# Reshaping a minibinder's interface with a DUF1795 protein

The target was a DUF1795 domain-containing protein from Paenibacillus, possibly a single domain of it. Its binding site combined a loop, neighboring strands and several acidic side chains.

Target sequence: MRIESINKQASMTFEFVQSEEGPLPAIIFSIAIQDNGYDGENREAWFSLSDVAAFQSALAQLHFLRKGTASLESMSPQECKLTIQSVNRKGDFVMEYLLSKHVYLEHTSATRSVSGAFDMNPSDLERFAKFLSAFVSEESL

Starting minibinder, 75 residues: MSEFEKLKKEYLSLLKAAYEELESKPGVSPELAEKYEKVYEEATAEMNSITDDPQELKHVLYSAAKELYKMAREN

In silico complex, binder last:
Amino acid sequence: MRIESINKQASMTFEFVQSEEGPLPAIIFSIAIQDNGYDGENREAWFSLSDVAAFQSALAQLHFLRKGTASLESMSPQECKLTIQSVNRKGDFVMEYLLSKHVYLEHTSATRSVSGAFDMNPSDLERFAKFLSAFVSEESL
Amino acid sequence: MSEFEKLKKEYLSLLKAAYEELESKPGVSPELAEKYEKVYEEATAEMNSITDDPQELKHVLYSAAKELYKMAREN
Repeated sequence: MRIESINKQASMTFEFVQSEEGPLPAIIFSIAIQDNGYDGENREAWFSLSDVAAFQSALAQLHFLRKGTASLESMSPQECKLTIQSVNRKGDFVMEYLLSKHVYLEHTSATRSVSGAFDMNPSDLERFAKFLSAFVSEESL
Repeated sequence: MSEFEKLKKEYLSLLKAAYEELESKPGVSPELAEKYEKVYEEATAEMNSITDDPQELKHVLYSAAKELYKMAREN
């Protein structure tokens, strides 16, 4: 799944890697951001299935109502966070993203991250919600 | 009981279920079982110390579950 900014100068790639079944089901995605030389990738971003389902539902509502916010955060806090929100009722939406990794150094620790935002096509809300629907229907079993 | 205490009880139950499912699998070495137990015990203690922060409770649960699942996959 690829989402390109309206001006075509930024993109996010969101790809399925694997799922984990069990009492707390999880989905693993590979996420890549390319934004004017501020590029980043997390090849193994872990999400709970319930959070993905809630995000998918919120995306559908955001598309239908043209208002509100849809947010998704990784199981490890602040490793990956996506926020899509309306900026007006005319169908203008913004994708906000954070990819982050905690790094342990010899005498301290630090954070490696890339974050930003881009204007998003309304049709990509529908595509993203449809893409995610394939994974949330597995939980119903 | 409060809505937060209901949530904590639910999350503690989910953590326990994930731990017990993994620990009970055939072929789990004593060393791996000890690693599972350490993650489970530390996360349980941390969740019990949280008094009124549902998001922090969820973060502890999810971090522990991810760690357990990664250990199971790698061994």

Binder helix 1 lay beside the target loop holding P23 and L24. Helix 3 crossed target W46 and M75 and formed salt bridges with target E44, D51 and E79.

All structures and effects on binding described here were computed, not measured. Each variant was built on the template, meaning the best design so far. Replacements were always in the binder.

## The W46 surface and the D51 edge

The first variant combined A18L and K70L. A18, on helix 1, had grazed target P23, while K70, on helix 3, had rested on target W46. Predicted engagement intensified greatly, and this became the template. L18 still only grazed P23, and L70 lay against W46. Leucine plausibly suited the aromatic surface better than charged lysine, although neither replacement was tested alone.

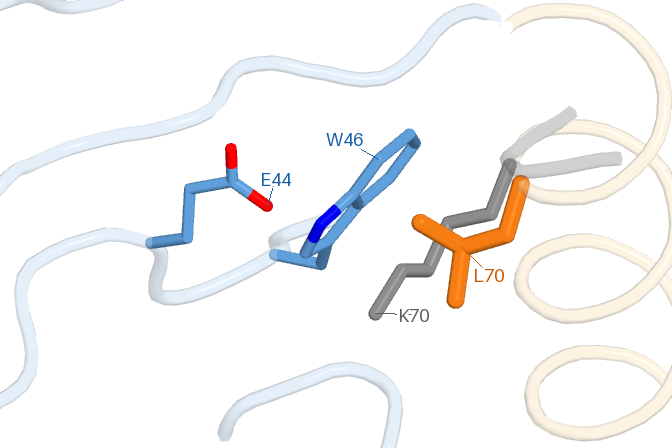
K70L beside target E44 and W46, with the old side chain gray, the new one orange and target residues blue. Throughout, dashed lines are the polar contacts of just the one model drawn; the text counts only contacts that most of the models share.

Next came K9A and Y62D. K9 had no stable partner, whereas Y62, on helix 3, had touched target L24 and M75 and hydrogen-bonded to S48 and D51. Computationally, the variant bound comparably to the template, which was retained. D62 kept M75 but brought a negative charge near D51. New contacts may have compensated: binder L14 and L18 reached target L24, and binder K58 bonded to target S48.

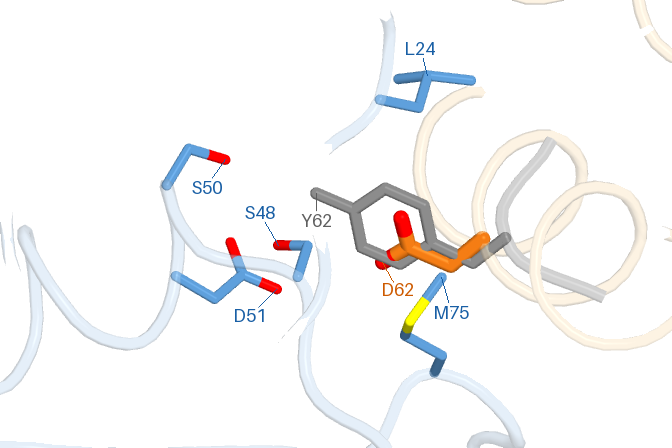
Y62D among target L24, S48, D51 and M75.

## The loop from target E20 to L24

E21Y and Y69R were introduced together. Binder E21 had skimmed target E21, G22 and P23; Y69 had lain against target E20 and W46 and bonded to the L24 backbone. The variant was predicted to engage more tightly and became the template. Y21 settled onto the loop. R69 kept the old contacts, adding a salt bridge to E20 and hydrogen bonds to the target's E21 and P23 backbone. Arginine's charge and multiple hydrogen-bond donors probably suited this acidic loop, while tyrosine offered a broad packing face.

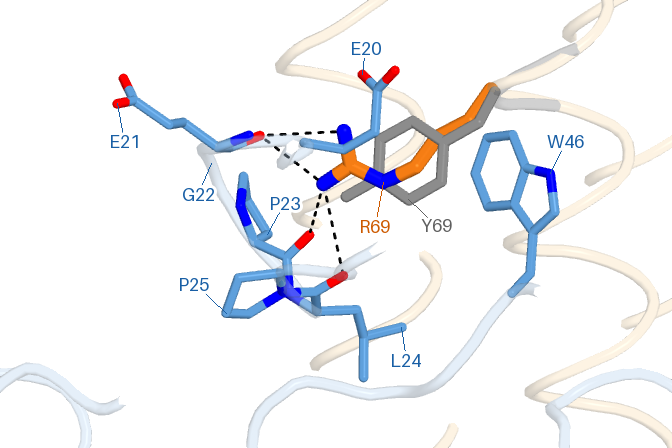
Y69R beside target E20 through P25 and W46.

Y21I and R69F then replaced the tyrosine on that loop and the arginine bonded to it. In the calculation, binding fell far short of the template's. I21 reached only target P23. F69 touched target E20, A26 and W46 but made no salt bridge or hydrogen bonds, suggesting that hydrophobic contact was a poor substitute.

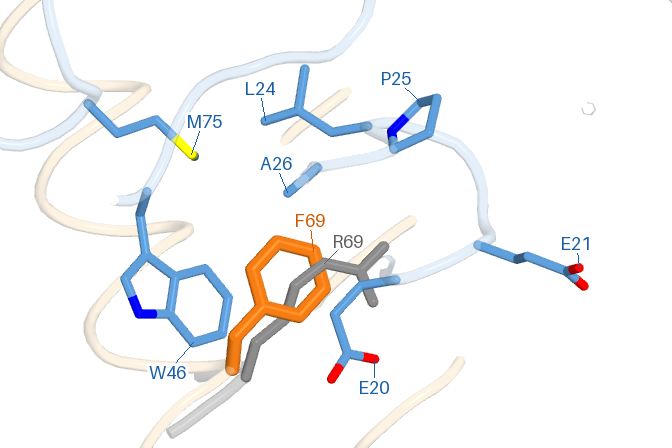
R69F near target E20, A26 and W46.

A65W and K66W changed neighbors on helix 3. A65 had brushed target L24 and M75; K66 had touched target W46, hydrogen-bonded to S76 and paired with E79. Binding was expected to weaken sharply. Both tryptophans found packing partners, but the S76 and E79 bonds vanished, and binder L14 and Y21 lost loop contacts. The added bulk may have disturbed the seating of helix 1.

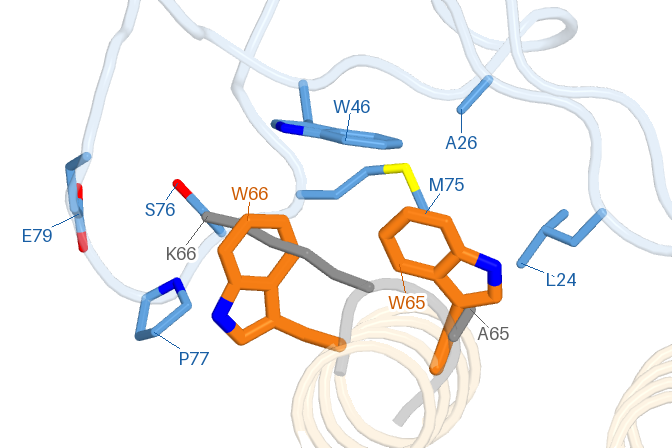
A65W and K66W among target L24, W46, M75, S76 and E79.

L14I and L70A altered leucines that had rested on target L24 and W46, respectively. Predicted binding went down. I14 still met L24, but A70 scarcely reached W46, and binder Y62 lost its bond to target D51. Alanine was perhaps too short to cover the ring, though I14 could also have contributed.

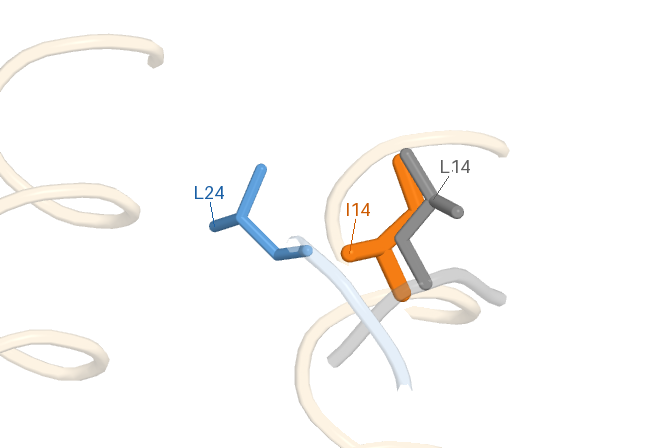
L14I beside target L24.

In A17V with Y21N, the old alanine had touched target P23 and the old tyrosine target E21, G22 and P23. Modelled engagement faded markedly. V17 kept its contact, whereas N21 only skimmed P23. Losing the ring that had covered the loop was a likely cost.

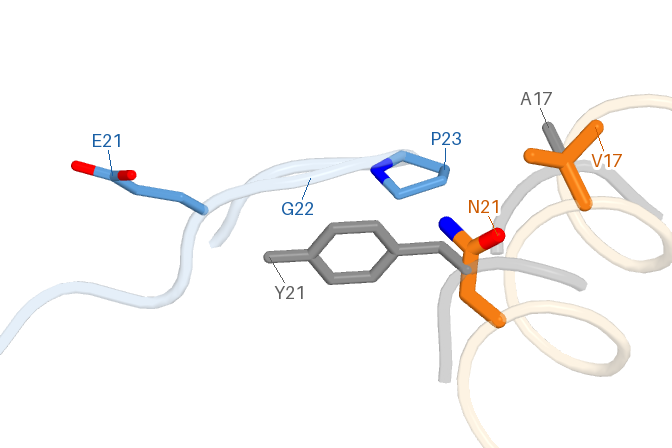
A17V and Y21N beside target E21, G22 and P23.

K66L and R69V replaced the partners of target E79 and E20. Computationally, this binder compared unfavorably with the template. Both new side chains touched target W46, but neither could form salt bridges or hydrogen bonds, which probably explained the decline.

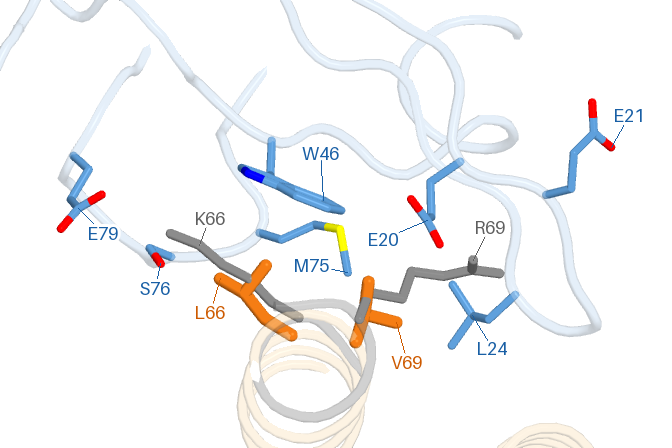
K66L and R69V near target E20, W46, S76 and E79.

## Around target L24 and M75, and the flanks

L14Q was paired with A65D. L14 had leaned on target L24, and A65 had sat at the fringe of L24 and M75. The variant was predicted to engage far less tightly than the template. No reliable bound arrangement emerged, so contacts could not explain the result. One possibility was the cost of burying aspartate's charge beside nonpolar residues.

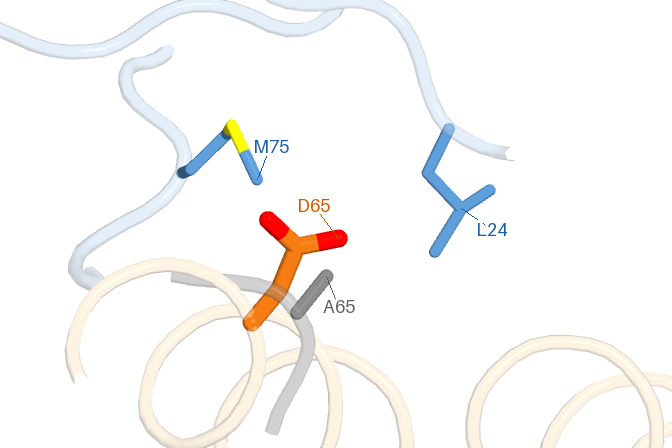
A65D with target L24 and M75.

L70N and R73H changed the end of helix 3, where L70 had covered target W46 and R73 had paired with target E44. Computed binding underperformed the template. N70 hardly met W46. H73 touched W46 and hydrogen-bonded to target E20, apparently too little to offset the lost leucine packing and salt bridge.

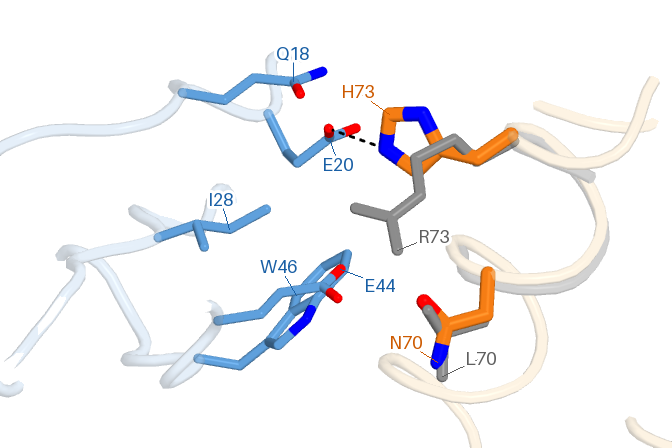
L70N and R73H near target E20, E44 and W46.

Another variant joined L14I to Y62K. L14 had contacted target L24, while Y62 had bonded to target S48 and D51 and touched M75. Binding was expected to weaken. I14 retained L24, and K62 kept M75 and formed a salt bridge with D51 but lost S48. An exposed charge pair may not repay the cost of shedding water, although isoleucine's share remained unresolved.

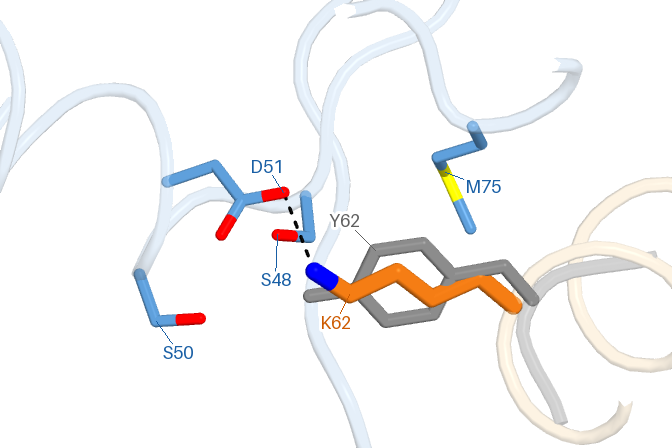
Y62K near target S48, D51 and M75.

L14Q and Y62N replaced the same leucine on target L24 and tyrosine on target S48, D51 and M75. Predicted binding went up, making this the template. Q14 still lay against L24, while N62 touched only M75. The contacts did not explain the gain. However, the result suggested that aspartate had been the main liability when L14Q accompanied A65D.

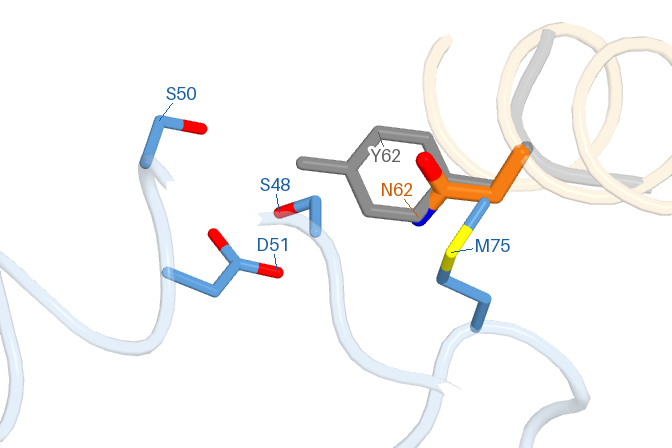
Y62N near target S48, D51 and M75.

A65R and K66Y revisited the alanine near target L24 and M75 and the lysine bonded to target S76 and E79. Engagement faded in the model. R65 hydrogen-bonded to the target's L24 and P25 backbone, and Y66 lay on W46, M75 and S76. Yet the lysine's bonds disappeared and binder N62 left M75, losses that probably outweighed the additions.

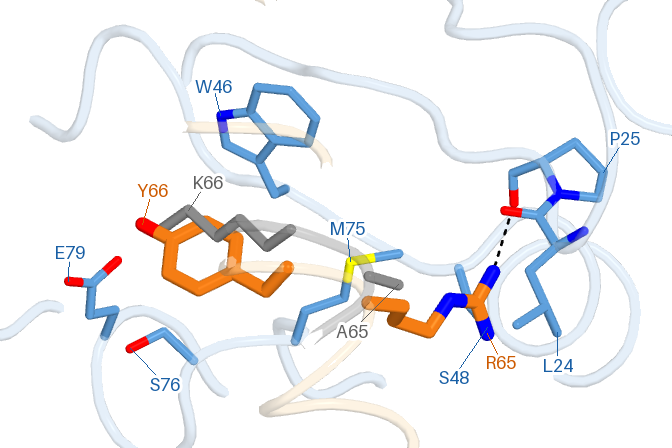
A65R and K66Y among target L24, P25, W46, M75 and E79.

Q14L and L18M followed on helix 1, where Q14 had touched target L24 and L18 by then touched both P23 and L24. Computationally, the variant bound less favorably than the template. L14 held L24, but M18 reached only P23. Either that lost contact or the removal of glutamine could have been responsible.

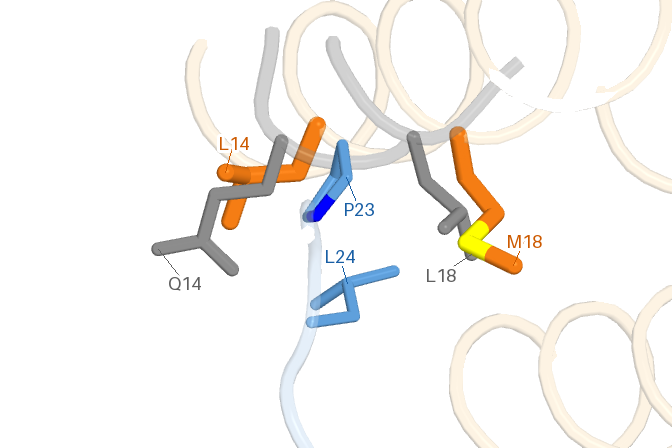
Q14L and L18M beside target P23 and L24.

## Between target W46 and E20

L15F and L70M exchanged one leucine that had grazed target L24 and another that had covered target W46. The variant was predicted to engage about as tightly as the template and was not carried forward. F15 gained contact with L24, and M70 stayed on W46, consistent with either sizable nonpolar side chain serving at position 70.

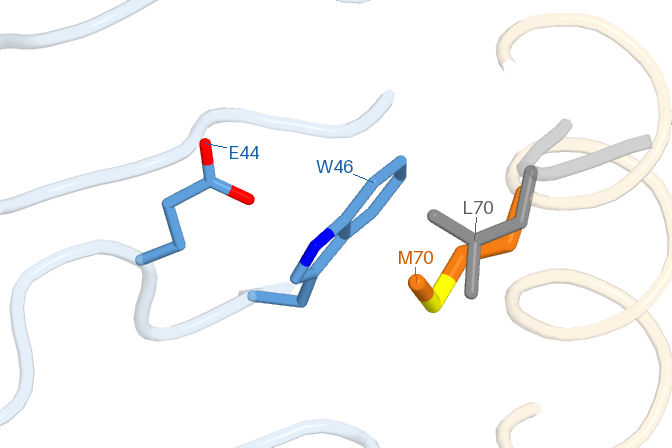
L70M beside target E44 and W46.

H59I came with R69Y. H59 had rested on target P77, and R69 had bonded to target E20 and the loop backbone. Modelled binding trailed the template's. I59 preserved the P77 contact, and Y69 hydrogen-bonded to the target's G22 and L24 backbone. The missing E20 salt bridge was a plausible cause, alongside binder L18's separation from target P23.

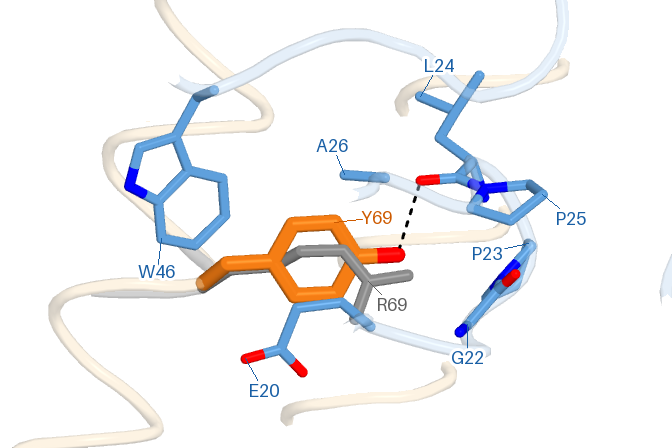
R69Y near target E20, G22, L24 and W46.

R69I and R73N replaced the arginines paired with target E20 and E44. Binding was expected to weaken greatly. I69 touched target E20 and W46, and N73 hydrogen-bonded to E20, but the salt bridges and loop backbone bonds were gone. Binder L18 and L61 also lost loop contacts, suggesting a looser fit.

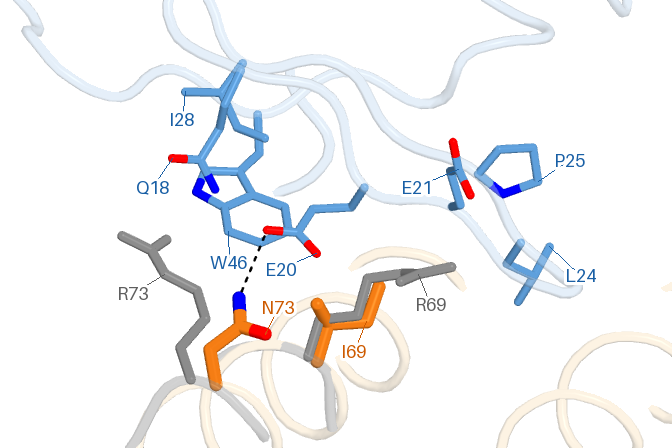
R69I and R73N near target E20, L24 and W46.

R69I was also combined with R73M, again changing the partners of target E20 and E44. Predicted binding went down steeply. Both new side chains lay against target E20 and W46 without polar bonds. Neither asparagine nor methionine at 73 had rescued I69, which pointed to the value of the arginines without separating their contributions.

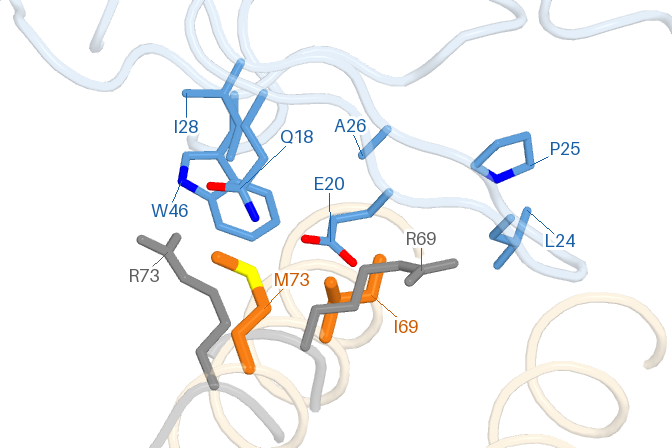
R69I and R73M near target E20, I28 and W46.

## The interface as a whole

The best design carried L14Q, A18L, E21Y, Y62N, Y69R and K70L, and was predicted to bind far better than the start.

Final sequence: MSEFEKLKKEYLSQLKALYEYLESKPGVSPELAEKYEKVYEEATAEMNSITDDPQELKHVLNSAAKELRLMAREN

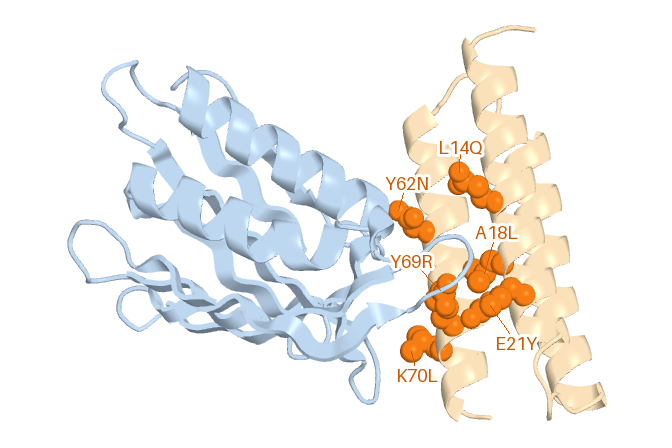
The final complex, with the target pale blue, the binder pale orange and side chains that differ from the start as orange spheres.

The predictions favored a binder that held the target loop with both helices. On helix 1, that meant tyrosine at 21 over target G22 and P23, supported by binder Q14, A17 and L18. On helix 3, it meant arginine at 69, pairing with target E20 and bonding to the loop backbone. They also favored leucine or methionine at 70 against target W46, and positive side chains at 66 and 73 facing target E79 and E44. Asparagine at 62, together with glutamine at 14, sufficed beside target M75. Binder K58, H59 and L61 kept their contacts with target D51, P77 and L24, but were tested little or not at all.

The predictions disfavored bulky or charged residues in place of binder A65, small or polar residues at 70, loss of the ring at 21, and trading the charges at 66, 69 or 73 for extra packing. Because replacements always came in pairs, each of these preferences remained an inference.